# Nanobody replacements against a Bacteroidota cupin

The target is a cupin from Bacteroidota: MIIKDILDQLTLSDRPVARVIRSSPQFKTLIIALKAGMVWPNHKATLPTILIVTEGSVVYKKGDRQVQLNKHDDYQIPVDIIHSLKAEEDSICILIQG

The starting nanobody, numbered sequentially along its chain: QVQLVESGGGLVQAGGSLRLSCAASGFTSPIDSAAWYRQAPGKEREWVAAIVYKNNEIKYADSVKGRFTISRDNAKNTVYLQMNSLKPEDTAVYYCYVTSGRQYWGQGTQVTVSA

The two are predicted to dock like this:
């Protein structure tokens, strides 16, 4: 139970959580979960990434730019660009990398 | 109607104890996990303690380890937080958080610890 399992992980955590759903050398699918106010800190994607918001809302931040992403929005994150995510609501996102 | 009703908050002297309760009702699916959060004035909401029901995995924030105990009573569908050796810095509104396919929050109960 992918959603139930990540929510259990989130319940046990003071920080955002991630779970790999499927991976190969060139492809990775992740699910992430955040409570409102949580921040996934600055990092870089090593593969081209599509972020899909399935519940809640998050703010994607790159430098001084911010993009609000609501439920059912998607966003393409390029390789090697430093970015962060902040949850405005309790959120679940799918990341498709490759 | 899903409801989370918190109780057991109040005013207590430093070194004292309180037990918080979170009574859950109206859930059509089993509760999967529960946690307690707290929020002091002017601060962000802080994770305190959590339990996952399927395996009884329990975790605590470093600031409360050894003083606070999370537990549950499945017959009463209730989650507890036993708070011992209370300190003024434990003063906050305490929130119950429950998962059952979704995330649910209680309205909070005030805990005030005087010096």
């Amino acid at each position: 139970m992918i959603i139930k399992d990540i929510l259990d992980q989130l319940t046990l955590s003071d920080r955002p959580v991630a779970r790999v759903i499927r991976s190969s050398p060139q492809f990775k699918t992740l699910i992430i979960a955040l409570k409102a106010g949580m921040v996934w800190p600055n990092h870089k994607a090593t593969l081209p990434t599509i972020l899909i918001v399935t519940e809640g809302s998050v703010v994607y931040k790159k430098g001084d730019r911010q993009v609000q992403l609501n439920k059912h929005d998607d966003y393409q994150i390029p390789v090697d660009i430093i970015h962060s995510l902040k949850a405005e609501e309790d959120s679940i996102c799918i990341l498709i990398q490759g | 109607q899903v409801q989370l009703v918190e109780s057991g908050g109040g005013l207590v002297q430093a070194g004292g104890s309180l037990r918080l309760s979170c009574a859950a009702s109206g859930f059509t699916s089993p509760i999967d996990s529960a946690a307690w959060y707290r929020q002091a004035p002017g601060k962000e909401r802080e994770w305190v303690a959590a339990i996952v029901y399927k395996n009884n995995e329990i975790k605590y924030a470093d600031s409360v380890k050894g003083r606070f105990t999370i537990s549950r009573d499945n017959a009463k569908n209730t989650v507890y937080l036993q708070m011992n050796s209370l300190k003024p810095e434990d003063t906050a509104v305490y929130y119950c958080y429950v998962t059952s396919g979704r995330q649910y929050w209680g309205q909070g109960t005030q805990v005030t610890v005087s010096a």

All structures and binding outcomes here are computed predictions rather than measurements.

## A to I at position 50, Y to S at position 97

With I50 and S97 in the binder, predicted affinity falls sharply. Originally, A50 in CDR2 rests against target T11 and L12, and Y97 in CDR3 against target T11 and K35. The variant has no reliable placement, so crowding at 50 and loss of the ring at 97 are both possible causes.

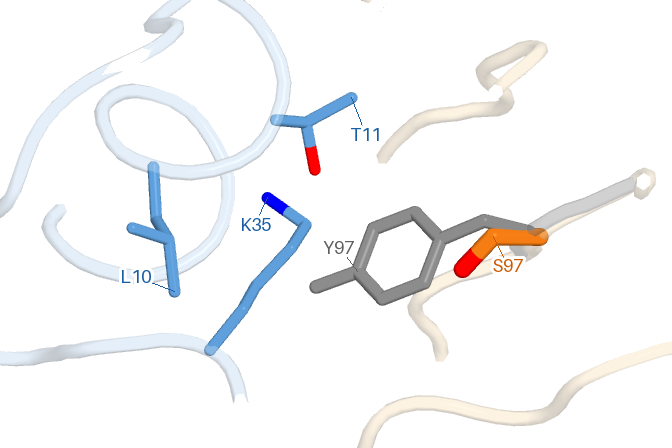
Y to S at position 97 overlaid on the parent pose, with the old side chain gray, the new orange, and target L10, T11 and K35 blue. Each close-up shows one of several predicted models, with close polar atoms joined by dashes; the text counts only contacts that most of the models share.

## Y to W at position 97

Tryptophan alone at 97 is predicted to weaken binding greatly. No convincing complex emerges, which suggests that, with these neighbors, the larger ring cannot simply take over tyrosine's place against target T11 and K35.

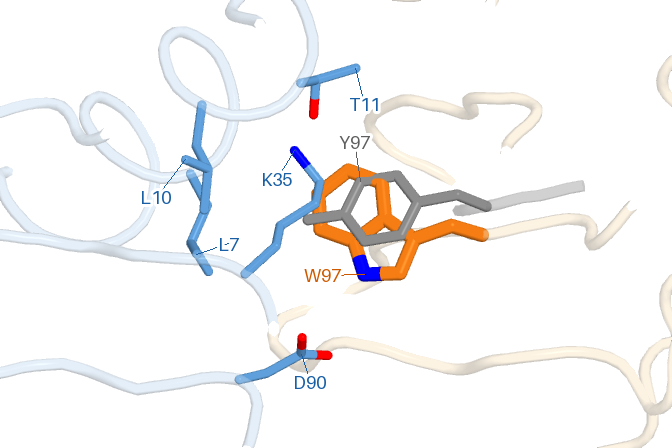
Y to W at position 97, with target L7, L10, T11, K35 and D90.

## V to N at position 52, Y to W at position 97

Pairing N52 with W97 is predicted to destabilize the complex severely. Binder V52 lies against target D8 and L12, and a polar amide may suit the leucine poorly. The pose is uncertain, though, and W97 could account for the loss by itself.

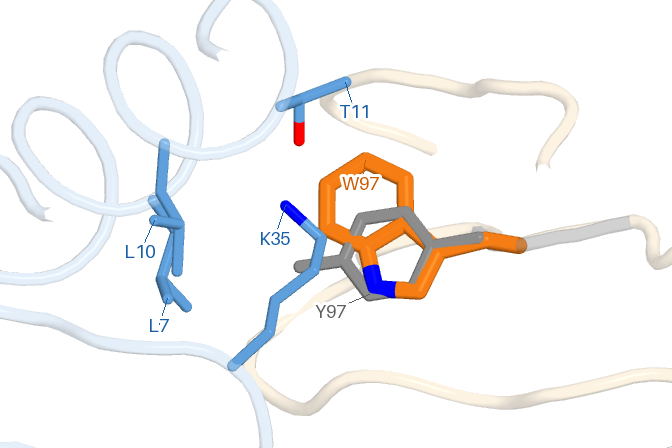
Y to W at position 97 on the parent pose, beside target L7, L10, T11 and K35.

## V to A at position 52, G to I at position 101

Predicted binding is greatly reduced with A52 and I101. Alanine offers less surface to target D8 and L12, while isoleucine adds bulk where glycine only grazes target L7. Either could matter, and there is no dependable structure to consult.

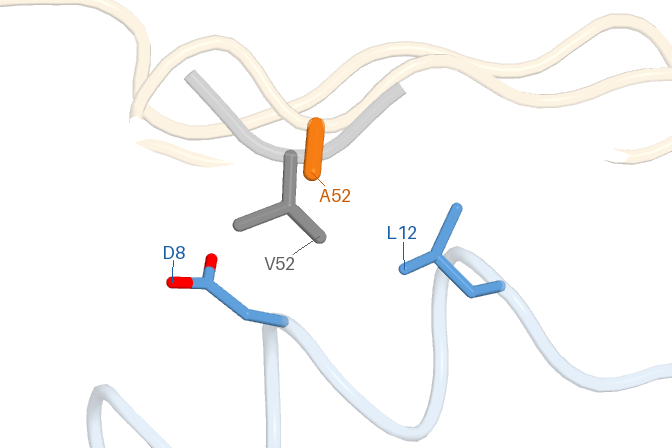
V to A at position 52, with target D8 and L12.

## Y to W at position 97, Q to M at position 103

Together, W97 and M103 are predicted to strengthen binding, and this variant becomes the parent sequence. W97 keeps tyrosine's contacts with target T11 and K35, adds L10 and hydrogen-bonds to D90. M103 keeps glutamine's contacts with target L7 and D90 and extends to S91 and I92. Meanwhile, binder W47 loses its packing against target L12 and D14, as does binder W105 against K35.

Since W97 alone fares badly, methionine makes the difference in this background. Its flexible, nonpolar chain probably suits target L7 and I92 better than an amide does.

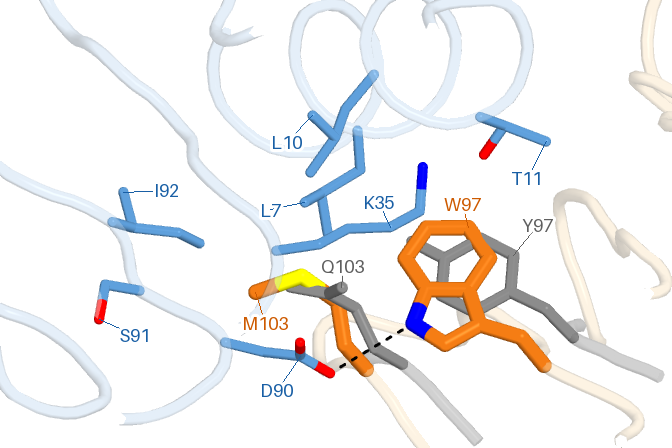
Q to M at position 103 and Y to W at position 97, with target L7, T11, K35, D90 and I92.

## R to Y at position 102

Tyrosine at 102 is predicted to diminish binding drastically. Binder R102 lies against target E55, a reasonable partner for a positive side chain. The rigid ring may fit poorly here, but the variant cannot be placed with confidence.

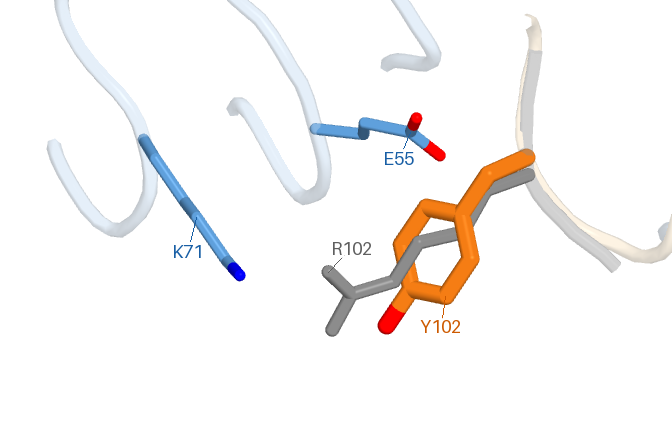
R to Y at position 102 on the parent pose, near target E55 and K71.

## A to I at position 50, M to T at position 103

Predicted affinity falls steeply with I50 and T103. Threonine is probably too short to span target L7, D90, S91 and I92 as methionine does, and isoleucine may crowd target T11 and L12. No clear pose is available to support either explanation.

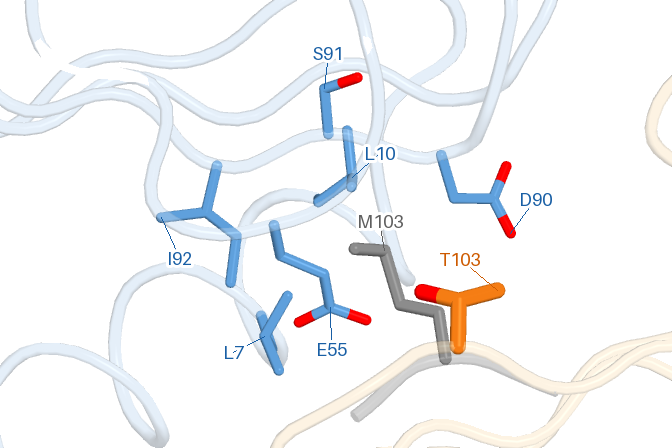
M to T at position 103 on the parent pose, near target L7, D90, S91 and I92.

## G to R at position 101

With arginine at 101, predicted binding is essentially unchanged, and the parent sequence keeps glycine. G101 brushes target I3 and L7, and R101 only brushes L7, so the long side chain apparently finds little to engage.

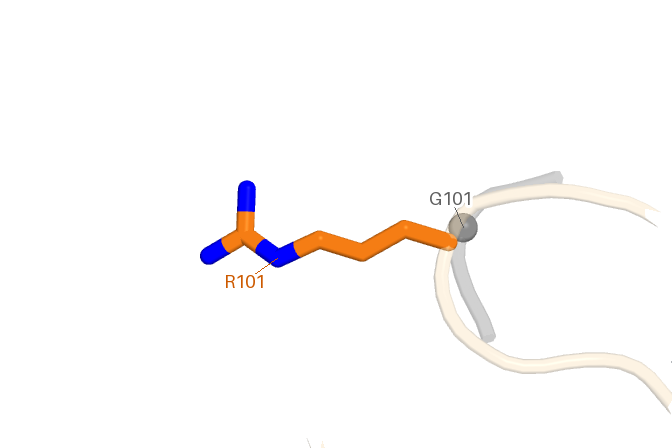
G to R at position 101, with no target residue close enough to draw.

## D to N at position 32, M to Q at position 103

Introducing N32 and restoring Q103 is predicted to weaken binding. Glutamine retains target L7 and D90 but gives up S91 and I92. In CDR1, D32's packing against target K4 gives way to glancing contacts with K4 and D8. Both losses may contribute.

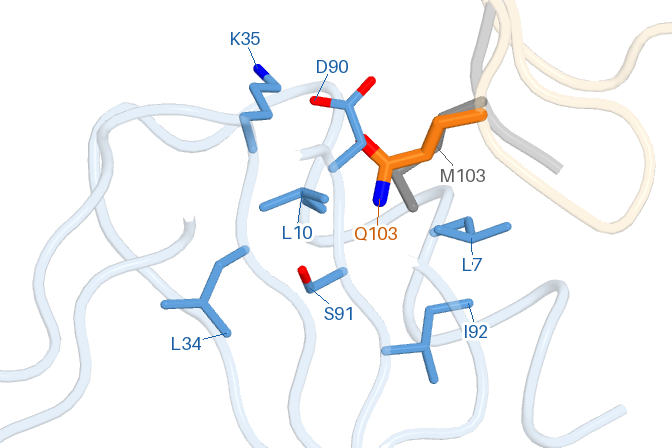
M to Q at position 103, with target L7, D90, S91 and I92.

## W to T at position 97, R to N at position 102

The variant carrying T97 and N102 shows greatly reduced predicted binding. Its placement is unresolved, but threonine is unlikely to reproduce tryptophan's coverage of target L10, T11 and K35 or its hydrogen bond to D90. Arginine's contact with target E55 may go too.

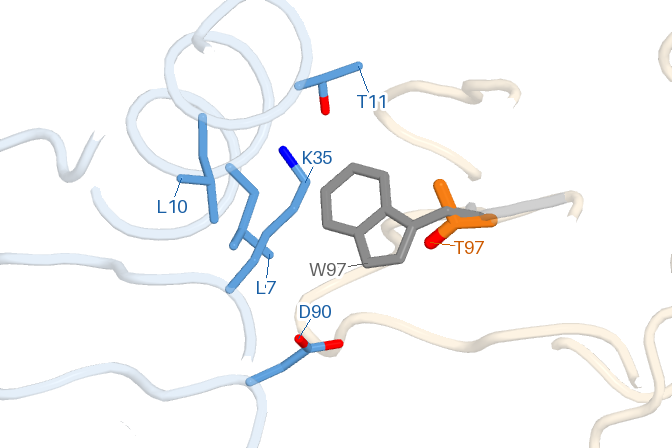
W to T at position 97 on the parent pose, near target L10, T11, K35 and D90.

## A to G at position 34

Predicted affinity rises with glycine at 34, which joins the parent sequence. Alanine and glycine both make only marginal contact with target T11, so the contacts do not explain the gain. Extra room or backbone freedom may help CDR1 settle.

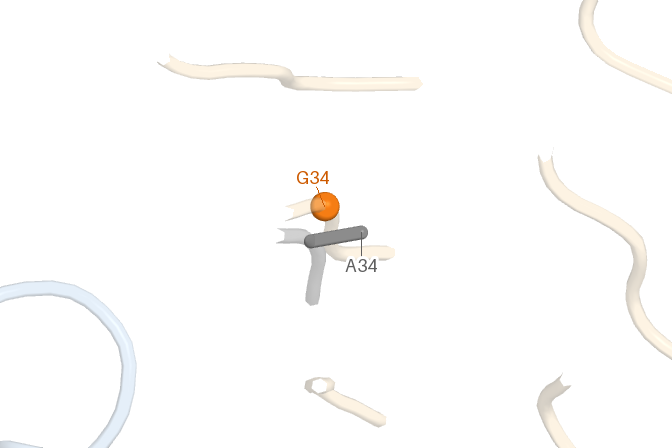
A to G at position 34, with no target residue close enough to draw.

## V to P at position 52, T to G at position 99

P52 and G99 together are predicted to destabilize the complex greatly. In the parent sequence, V52 covers target D8, T11 and L12, and T99 meets target L7. Proline could distort the backbone and glycine removes a packing side chain, though the variant yields no trustworthy pose.

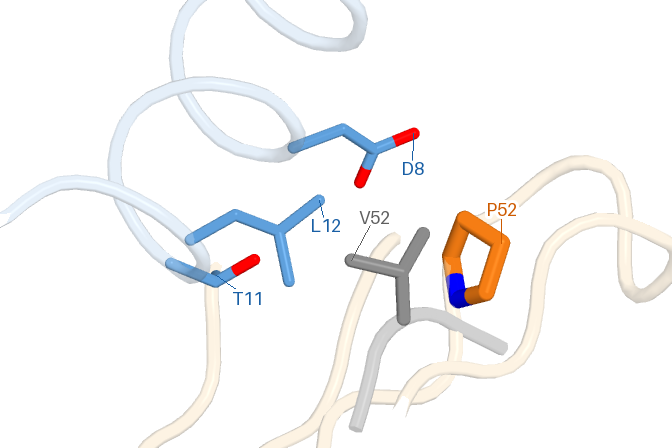
V to P at position 52, with target D8, T11 and L12.

## T to L at position 99

With leucine at 99, predicted affinity falls sharply. Threonine sits against target L7, a seemingly good partner for leucine, yet the replacement leaves no well-defined complex. The space may be too tight, or threonine's branching may support the binder's local shape.

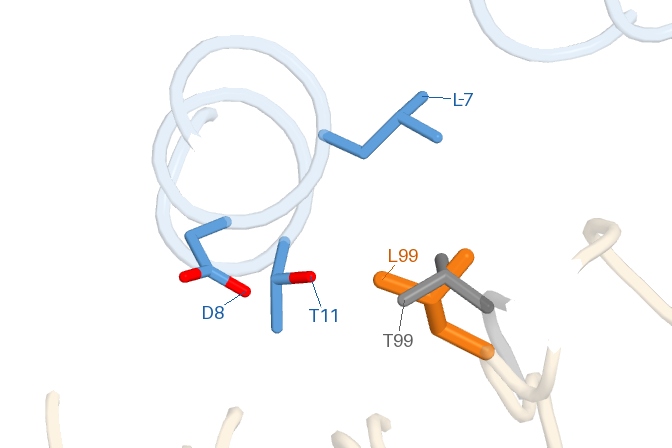
T to L at position 99, with target L7, D8 and T11.

## S to K at position 33, V to L at position 52

Predicted binding is reduced with K33 and L52. Lysine trades serine's hydrogen bond to target T11 for a salt bridge to D8, while lying against L7, D8 and T11. L52 keeps valine's partners, and binder W47 and A50 gain contacts.

However, binder K54 loses its salt bridge to target D5, T99 leaves target L7, and R102 leaves target E55. The larger side chains may shift the binder at a net cost.

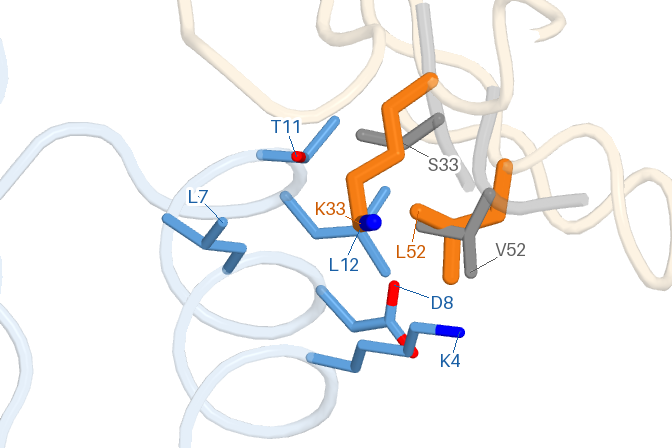
S to K at position 33 and V to L at position 52, with target L7, D8, T11 and L12.

## D to E at position 32, G to D at position 34

The combination of E32 and D34 is predicted to diminish binding. Glutamate adds a salt bridge to the existing contact with target K4, and binder W47 gains a hydrogen bond to the target T11 backbone, while binder R102 loses target E55. D34, like glycine, hardly reaches T11. The contacts leave the loss largely unexplained, though a poorly solvated charge at 34 could be costly.

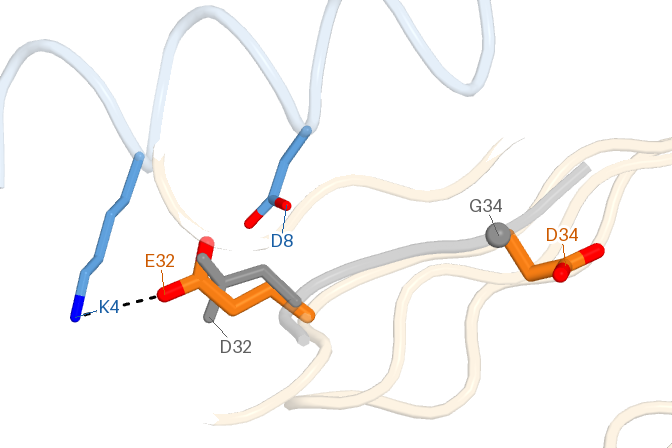
D to E at position 32 and G to D at position 34, with target K4 and D8.

## D to H at position 32, E to T at position 57

H32 and T57 are predicted to stabilize the complex, and both enter the parent sequence. Histidine keeps aspartate's contact with target K4, adds L7 and hydrogen-bonds to D8. T57 meets target L12 as glutamate does. The new contacts point to histidine, but removing either negative charge near this acidic stretch could help, and neither replacement is tested alone.

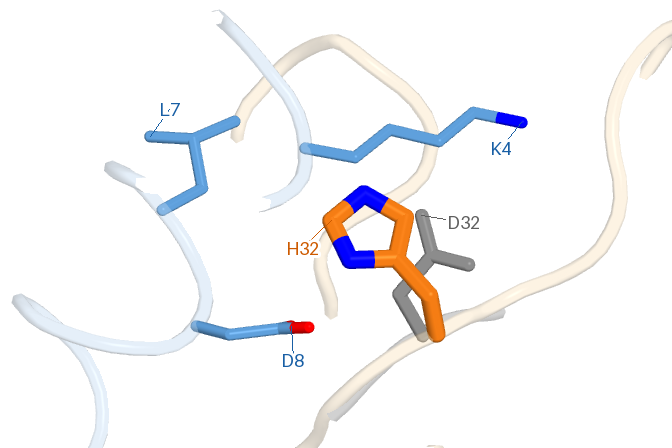
D to H at position 32, with target K4, L7 and D8.

## R to I at position 102

Isoleucine at 102 leaves predicted binding about the same and is not kept. In the current parent sequence, R102 sits near the like charge of target K71. Isoleucine removes that pairing and rests against target E55, suggesting that neither interaction counts for much.

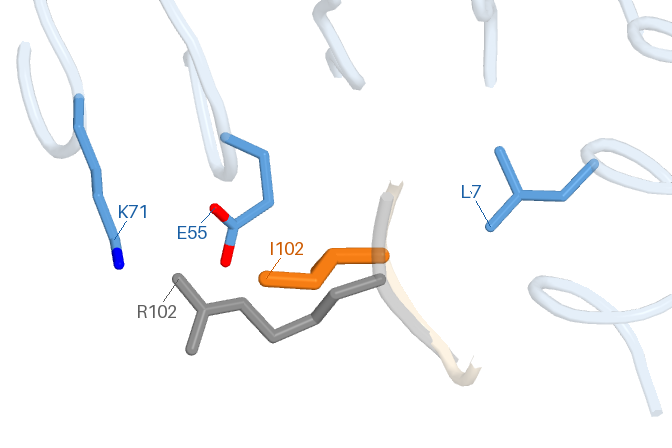
R to I at position 102, with target L7, E55 and K71.

## Y to F at position 53, R to I at position 102

Predicted affinity holds steady with F53 and I102, so the parent sequence stands. Isoleucine again exchanges proximity to target K71 for contact with E55. Neither ring at 53 engages the target consistently, so the hydroxyl appears dispensable.

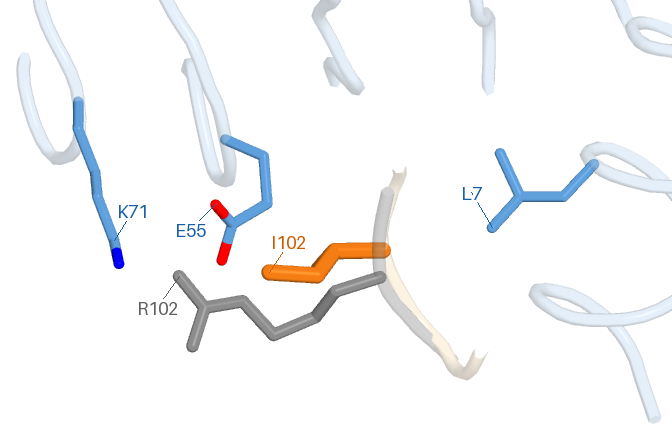
R to I at position 102 in this variant, with target L7, E55 and K71.

## T to K at position 57, M to K at position 103

Lysines at 57 and 103 are predicted to weaken binding severely. Binder T57 touches target L12, and M103 lies against target L7, D90, S91 and I92. No reliable pose remains, plausibly because charges suit these partly nonpolar surfaces poorly, even with D90 nearby.

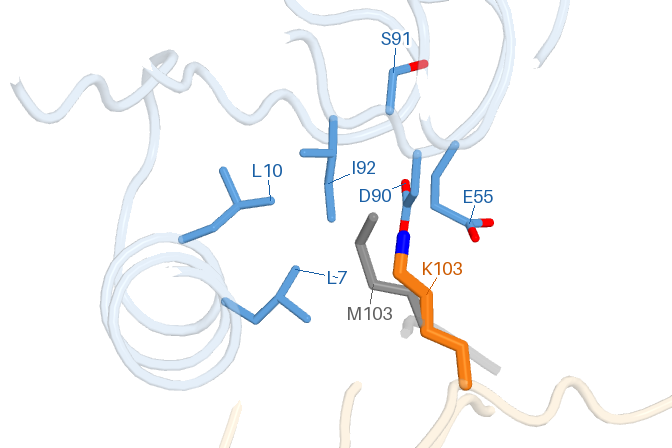
M to K at position 103 on the parent pose, near target L7, D90, S91 and I92.

## What this target wants from a binder

The best design carries H32, G34, T57, W97 and M103. Its predicted binding is greatly improved over the start, and its interface is modelled with confidence.

Its sequence is: QVQLVESGGGLVQAGGSLRLSCAASGFTSPIHSGAWYRQAPGKEREWVAAIVYKNNTIKYADSVKGRFTISRDNAKNTVYLQMNSLKPEDTAVYYCWVTSGRMYWGQGTQVTVSA

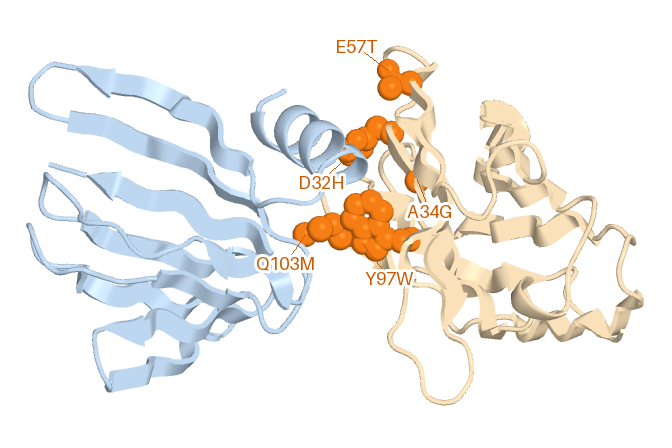
The final complex, with the target pale blue, the binder pale orange and side chains that differ from the start as orange spheres.

The predictions favor a binder that covers the target's helical stretch from K4 to L12 and reaches K35 and D90 to I92. In CDR3, that means tryptophan at 97, for packing and a hydrogen bond to target D90, provided that flexible, nonpolar methionine accompanies it at 103. Compact T99 sits against target L7.

In CDR1, they favor H32 (tested together with T57), small polar S33 hydrogen-bonding to target D8 and T11, and glycine at 34. In CDR2, modestly sized A50 and V52 cover target T11, while V52, T57 and K59 meet target L12. Binder K54, Y37 and W105 make polar contacts with target D5, K35 and D90 respectively, although no variant tests them.

Binder positions 53, 101 and 102 tolerate some replacements without predicted gain. The predictions argue directly against L99, Y102 and W97 introduced alone. More tentatively, because the evidence comes from paired replacements, they disfavor extra bulk at 33 or 50, an acid at 34, replacing V52, small residues at 97, lysine at 57, and polar or charged residues at 103.